Nanobody recognition of a clostridial prephenate dehydrogenase

The target is prephenate dehydrogenase from Clostridia, an enzyme of tyrosine biosynthesis. The sequence used may represent a single domain.

Target sequence: MLRTPKDTFHLKGHSTYLYELICTVPDRPGSIALITGLLGEEEINISDLEILRIREGEGGTIRLGFKTEREVERAFQVLCKADIAVKRRR

Starting nanobody: QVQLQESGGGLVQAGGSLRLSCAASGRNPRFSIMGWFRQAPGKEREFVAAVYRIGNYTYYADSVKGRFTISRDNAKNTVFLQMNSLKPEDTAVYYCAGSKRFSLLLTEDKFDYWGKGTQVTVSS

Folding the sequences together gives this model.
């Protein structure tokens, strides 16, 4: 049993980003906006987005963070159905 | 079910312009992606341009960038291709294509709906 009052105060008001997807996106303008728009149409909230790297001619790698396991699993299924290369990181 | 019909093809001199239209009709004619492919005699059908319903993002083959403009009228379920600065190598049958599913891939196999095609001939 671990208890830290200072850490509790810092965590109040927001969640940790425990659930992550790693997506490979084409090296084309608007690819990230299309992916976020697709998830938005499915009413899936993205809590964090980070561009990890860009490889010339191969596209880029982005990390998507989600607050809940349900959200990340739904996002994973939606992205797979859209032919987006995606992996669960966590 | 859903049918795509192209119009606007014809004969034009090099440097000229044409505007192609493609109307979707039938039951539930809304598409996630609409686009254009073309096929010259003796060649494989190739991608020309596409427009996504999401954000109206557009994509073009390198050979037509800066000369062709794709647009869509979602209320009329119609897509347009404005072709400017036409060259003889643009001569082909132009096919309207549509996909009801979202995909980041704009390859021929992702489009399940096709028009019959309209001939565009560019003379020198």
């Amino acid at each position: 049993m671990l208890r830290t009052p200072k850490d509790t105060f810092h965590l109040k008001g927001h969640s940790t980003y425990l659930y992550e997807l790693i997506c490979t996106v084409p090296d084309r303008p608007g690819s990230i906006a299309l992916i976020t728009g697709l998830l938005g149409e499915e009413e899936i909230n993205i809590s964090d987005l980070e561009i990890l790297r860009i490889r010339e001619g191969e596209g880029g790698t982005i990390r998507l963070g989600f607050k809940t396991e349900r959200e990340v699993e739904r996002a994973f299924q939606v992205l797979c159905k859209a032919d987006i290369a995606v992996k669960r990181r966590r | 079910q859903v049918q795509l019909q192209e119009s606007g093809g014809g004969l034009v001199q090099a440097g000229g312009s044409l505007r192609l239209s493609c109307a979707a009709s039938g039951r539930n004619p809304r598409f996630s992606i609409m686009g254009w492919f073309r096929q010259a005699p003796g060649k494989e059908r190739e991608f020309v341009a596409a427009v996504y319903r999401i954000g109206n993002y557009t994509y073009y083959a390198d050979s037509v960038k800066g000369r062709f403009t794709i647009s869509r009228d979602n209320a009329k379920n119609t897509v347009f291709l404005q072709m400017n600065s036409l060259k003889p190598e643009d001569t082909a049958v132009y096919y309207c294509a549509g996909s009801k599913r979202f995909s980041l891939l704009l390859t021929e196999d992702k489009f399940d709906y096709w028009g019959k095609g309209t001939q565009v001939t560019v003379s020198s």

The target site combines helical residues, including L34, I35, L38, E41 and A82, with loop residues P26, R28, P29, G30, D83 and I84. The starting binder meets it through its CDR2 and CDR3 loops. Numbering is sequential along each chain and follows no antibody scheme.

None of these binders has been made or tested; all structures and outcomes are computed. Each step edits the incumbent, the best design so far, and is compared with it.

1. I54L/L106M ranks worse. In the incumbent, binder I54 lies against target L34, G37, L38 and E41, while binder L106 only grazes target R28. The variant cannot be placed reliably. Side-chain branching may matter against the helix, but the two edits are not separated.

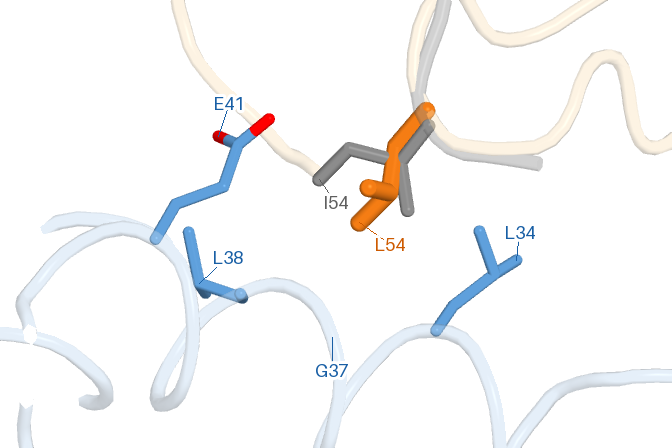
I54L beside target L34, G37, L38 and E41, with the old side chain gray, the new one orange and target residues blue. Throughout, dashed lines are the polar contacts of just the one model drawn; some don't hold up in repeat predictions, and the text doesn't count them.

2. N56G/F102V weakens predicted binding. Binder N56 has no lasting contact, whereas F102 in CDR3 covers target L34, L38 and A82. Valine may be too short to span this nonpolar patch, though there is no dependable model of the variant complex.

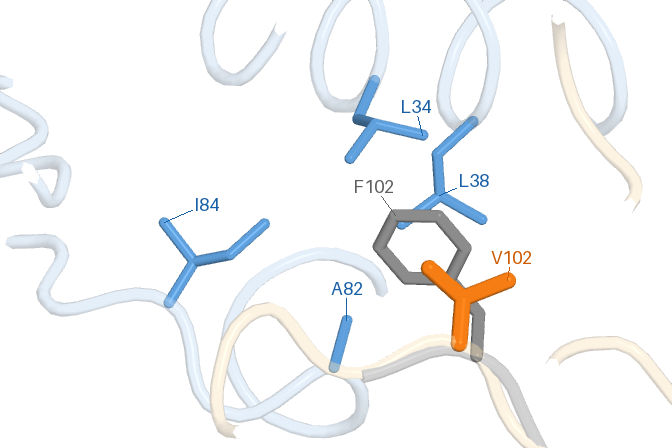
F102V with target L34, L38, A82 and I84.

3. N56D/F102L/K110R ranks far worse. Leucine keeps binder position 102 hydrophobic but removes its ring, and arginine replaces the lysine that pairs with target D83. The binding geometry becomes uncertain, so the loss cannot be traced to one contact.

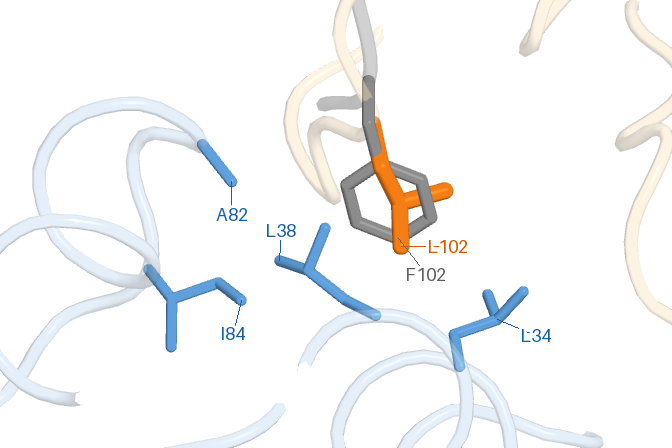
F102L with target L34, L38, A82 and I84.

4. With Y59R/F102L/L105H, predicted binding is much weaker. Binder Y59 normally touches target R28, P29 and L34 and hydrogen-bonds to the P29 backbone, while binder L105 rests on target D83. An arginine near target R28 could add repulsion to the loss of two rings, but no reliable arrangement emerges.

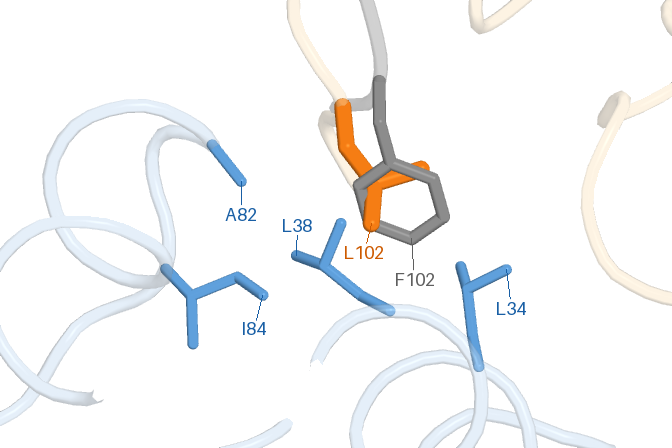
F102L near target L34, L38, A82 and I84.

5. F102V/L104F ranks worse. Binder L104 sits among target P26, L34, I35 and I84, with its backbone hydrogen-bonded to target R28. A ring gained here apparently does not make up for one lost at 102, and the variant's placement is unresolved.

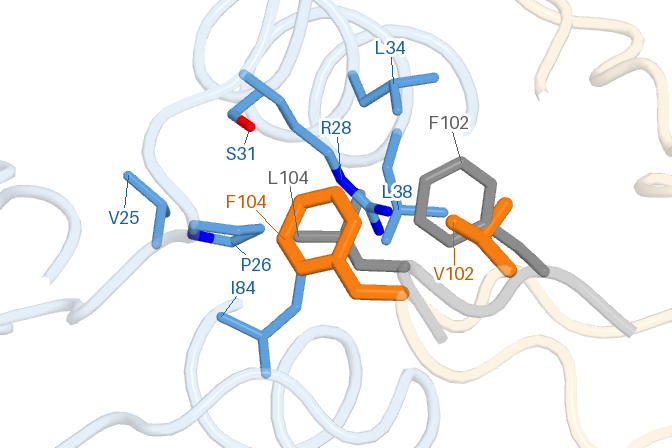
L104F/F102V among target V25, P26, R28, S31, L34, L38 and I84.

6. R53V/Y57R/L104G gives far weaker predicted binding. The edits remove binder R53's salt bridge to target E41, the ring lying over target G30, A33 and L34, and the whole side chain at 104. Any of these losses could explain why the model finds no convincing fit.

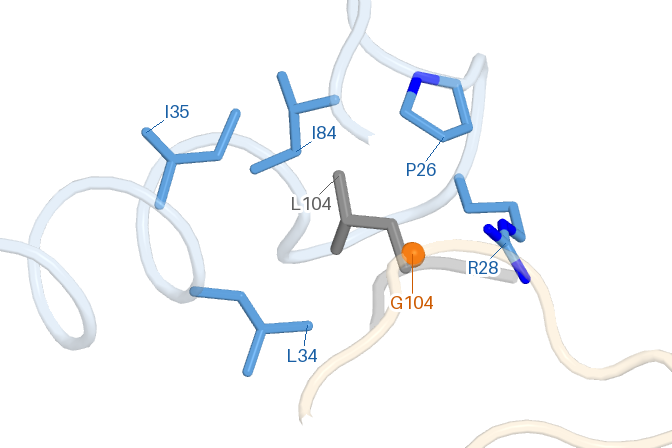
L104G, overlaid on the incumbent's pose, with target P26, R28, L34, I35 and I84.

7. Y52N/I54V/F102V ranks far worse. All three original binder residues touch target L34, and all three replacements are smaller. Poorer burial of that leucine is a plausible cause, although the new contacts cannot be assigned.

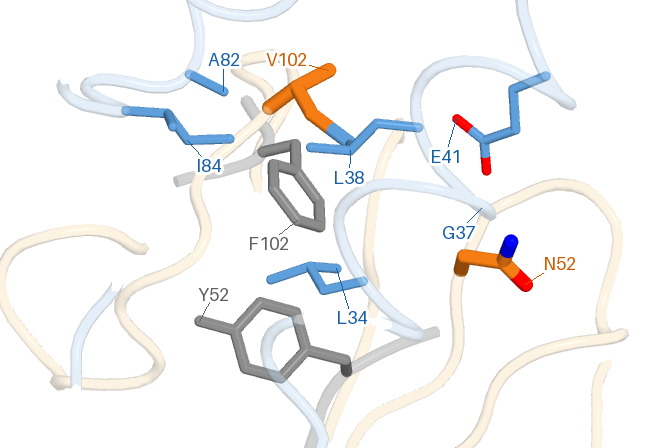
F102V/Y52N with target L34, G37, L38, E41, A82 and I84.

8. Y52L/I54M/F102R also ranks far worse. The same binder positions lose both rings, and a charge is introduced where F102 meets target L34 and L38. Burying a charge is generally costly, but the modelled complex is too uncertain to show whether that happens.

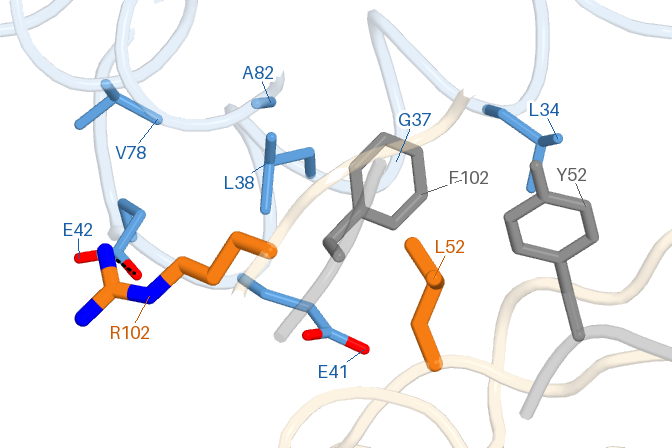
F102R/Y52L with target L34, G37, L38, E41, E42, V78 and A82.

9. N28D/I33V/L104M strengthens predicted binding and becomes the incumbent. The two CDR1 positions make no steady contact before or after. Binder M104 retains target P26, L34 and I84 and the bond to R28, trades I35 for S31, and adds a backbone-to-backbone hydrogen bond with A82. Flexible methionine may let CDR3 settle more closely, though indirect help from CDR1 is possible.

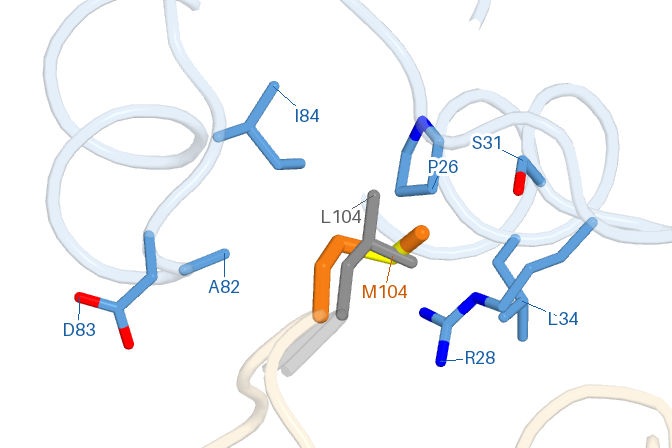
L104M among target P26, R28, S31, L34, A82, D83 and I84.

10. Y59Q/F102L ranks far worse. The binder gives up one ring against target R28 and L34 and another against L34, L38 and A82, and it no longer docks reliably. Both replacements offer less flat surface, which may be the shared problem.

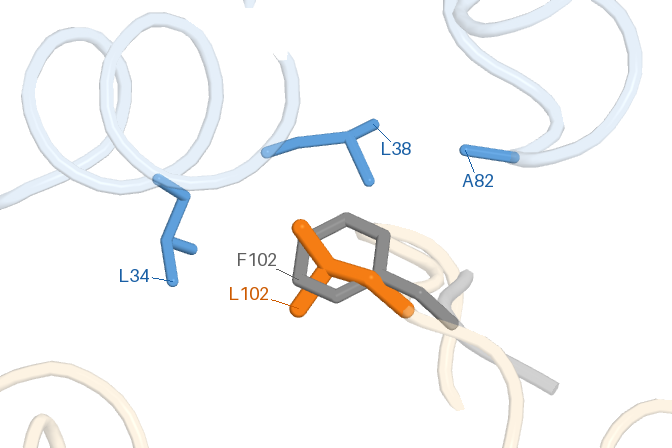
F102L beside target L34, L38 and A82.

11. Y57I/Y59W ranks better and is carried forward. Binder I57 covers target G30, A33 and L34 as tyrosine did. Binder W59 keeps target R28, L34 and the hydrogen bond to the P29 backbone, and also reaches S31. The broader indole may improve packing, and the pair succeeds even though binder M104 loses its backbone bond to target R28.

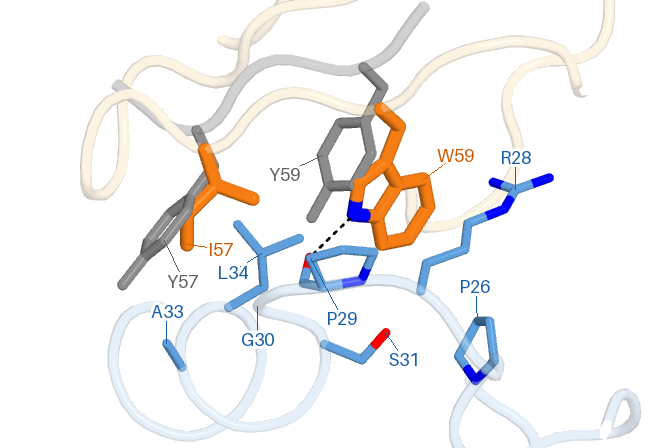
Y59W/Y57I with target P26, R28, P29, G30, S31, A33 and L34.

12. L106G/K110R makes predicted binding far weaker. Binder R110 still forms the salt bridge to target D83, and G106 gives up only a glancing contact with target R28. Elsewhere, however, binder W59 loses its hydrogen bond to target P29. Glycine might loosen CDR3, but the local contacts do not explain so large a drop.

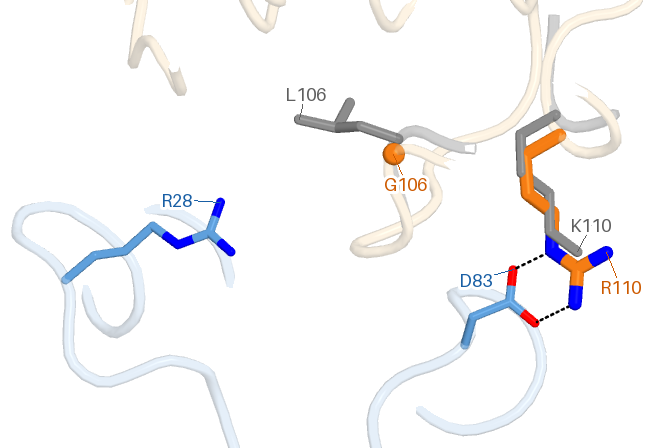
K110R/L106G with target R28 and D83.

13. I57F/W59Y ranks worse. Binder F57 touches the same target residues as isoleucine, while Y59 keeps the bond to target P29 but loses S31. Binder M104 regains its bond to target R28 without rescuing the design. This suggests that the fit of the I57/W59 pair matters more than that bond.

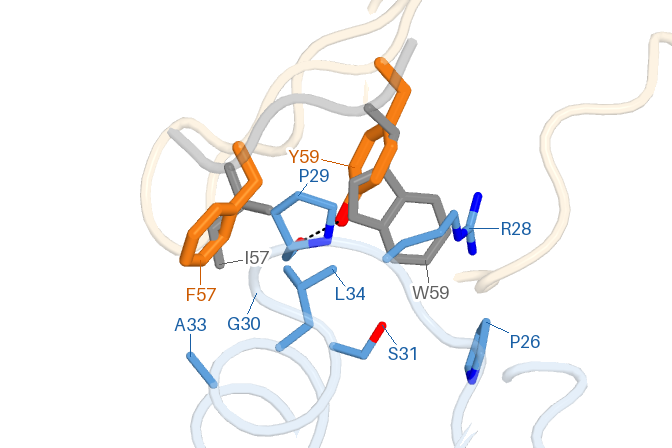
W59Y/I57F with target P26, R28, P29, G30, S31, A33 and L34.

14. For R53K/I54M/S103F, predicted binding is much weaker. Binder M54 preserves the helix contacts, but K53 fails to hold target E41. Binder F103 leans on target A82 and D83 without serine's hydrogen bond to D83, and binder L105 leaves that aspartate. Losing polar partners for two carboxylates probably outweighs the added packing.

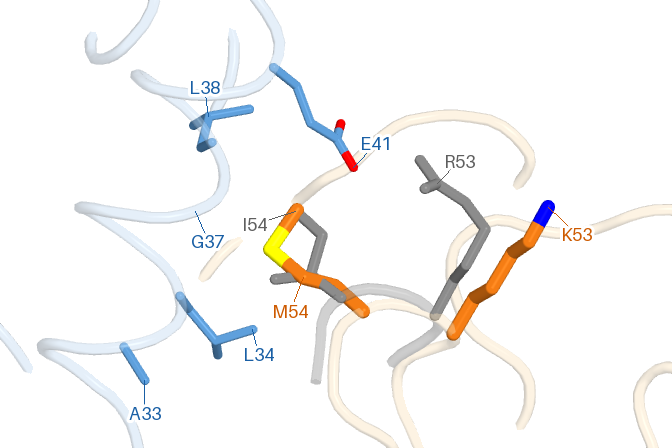
I54M/R53K beside target A33, L34, G37, L38 and E41.

15. R53Q/M104Y ranks worse. Neutral Q53 loses the binder's salt bridge to target E41. Binder Y104 gains target V25 and a hydrogen bond to S31 but no longer touches L34. Either loss could offset the new contacts.

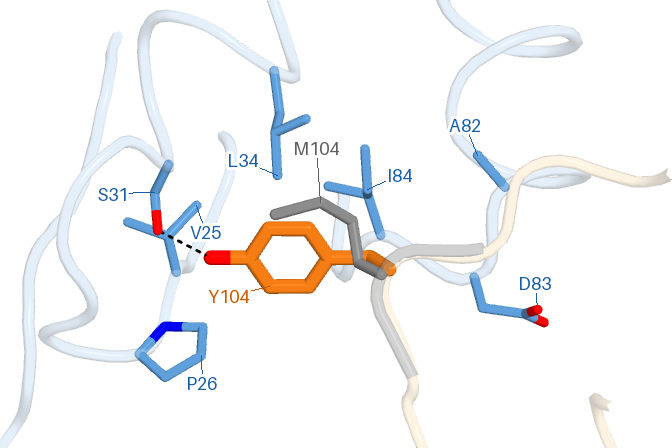
M104Y among target V25, P26, S31, L34, A82, D83 and I84.

16. I57A/L105D weakens predicted binding. Binder A57 still reaches target L34 but not G30 or A33, and binder D105 sets a carboxylate against target D83. Reduced coverage and like-charge repulsion are both reasonable explanations.

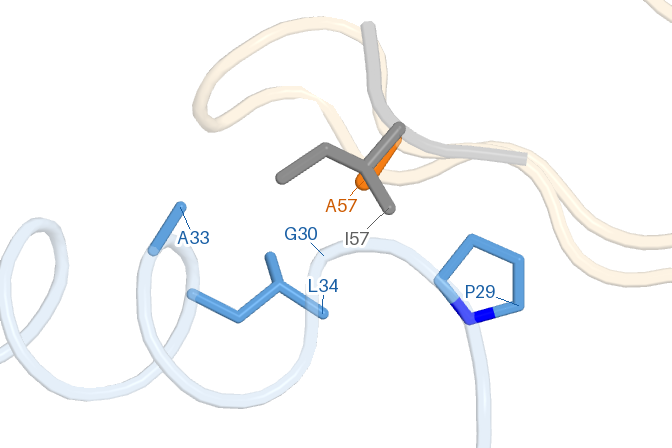
I57A with target P29, G30, A33 and L34.

17. Y52T/I57T ranks far worse. Two binder side chains that cover target L34 become smaller and carry hydroxyls close to the backbone. They probably shield the leucine less well, although no trustworthy structure shows where they lie.

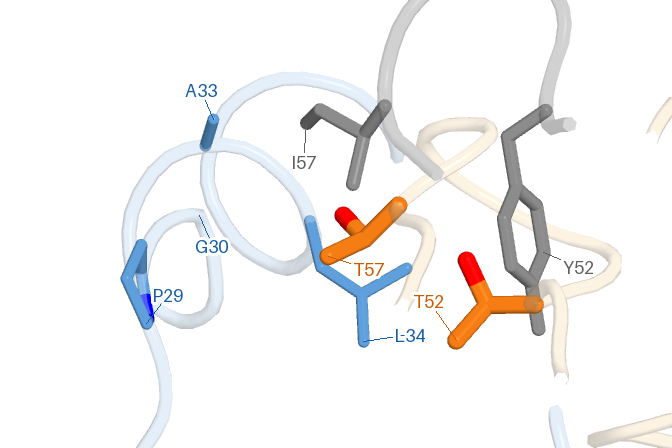
I57T/Y52T with target P29, G30, A33 and L34.

18. S32R/V33I/Y52F gives stronger predicted binding and becomes the incumbent. Binder R32, at a previously unengaged CDR1 position, takes over the salt bridge to target E41 from binder R53. Binder F52 stays on target L34 without a hydroxyl, the restored I33 makes no steady contact, and M104 gains target I35. A better-placed charge may contribute, but no edit is isolated.

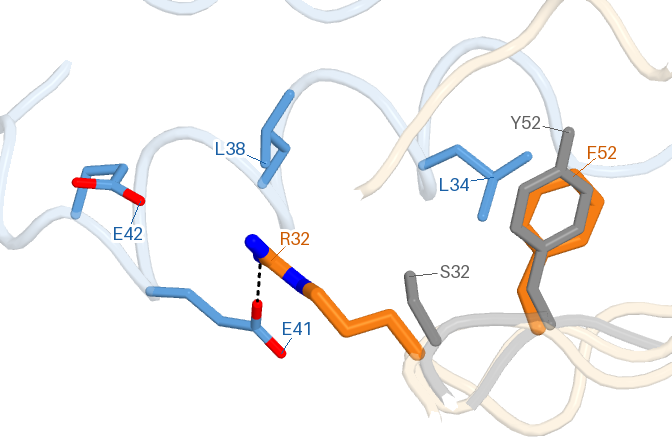
Y52F/S32R with target L34, L38, E41 and E42.

19. R32K/F52Y/S103G ranks far worse. Binder Y52 still meets target L34, but K32 does not sustain the bridge to target E41. Binder G103 loses the hydrogen bond to target D83, and its neighbours let go too: M104 of the target A82 backbone, and L105 of D83. Serine may therefore help organize this stretch of CDR3.

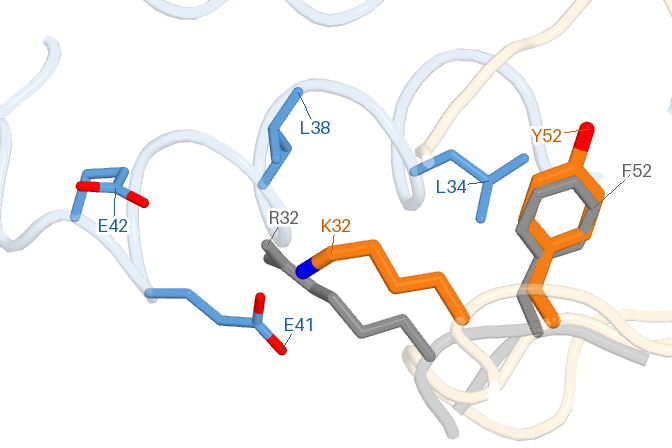
R32K/F52Y with target L34, L38, E41 and E42.

The best design is that of step 18, which carries N28D/S32R/Y52F/Y57I/Y59W/L104M and ranks far better than the start. Its interface is predicted with moderate confidence. In the final model, binder W59 lies against target P26, R28 and L34, and the backbone of framework residue Y60 hydrogen-bonds to target R28.

Final nanobody: QVQLQESGGGLVQAGGSLRLSCAASGRDPRFRIMGWFRQAPGKEREFVAAVFRIGNITWYADSVKGRFTISRDNAKNTVFLQMNSLKPEDTAVYYCAGSKRFSMLLTEDKFDYWGKGTQVTVSS

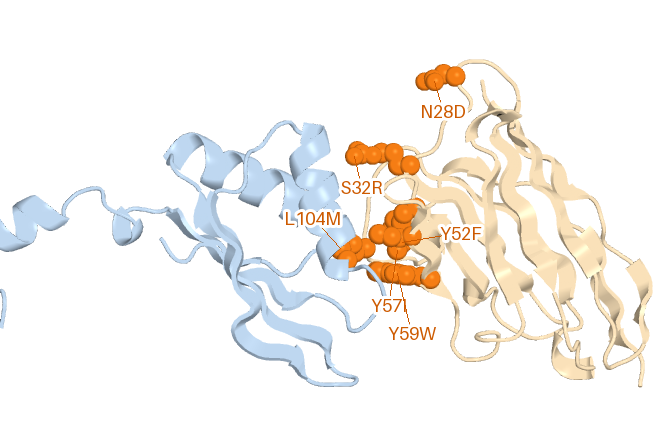
The final complex, with the target pale blue, the binder pale orange and side chains that differ from the start as orange spheres.

For this target, the predictions favor a hydrophobic cover around L34. The binder supplies it with aromatic F52 and F102, branched I54 and I57, flexible M104, and W59, which also donates a hydrogen bond to the target P29 backbone. At the acidic edges, they favor an arginine for target E41, from binder position 32 in the best design, and binder S103 and K110 for target D83.

They disfavor designs that replace binder F102, put small or polar residues in the hydrophobic cover, swap the E41-binding arginine for lysine, introduce glycine into CDR3, or place an acid beside target D83. Because every step combines edits, these preferences are firmer as a pattern than at any single position.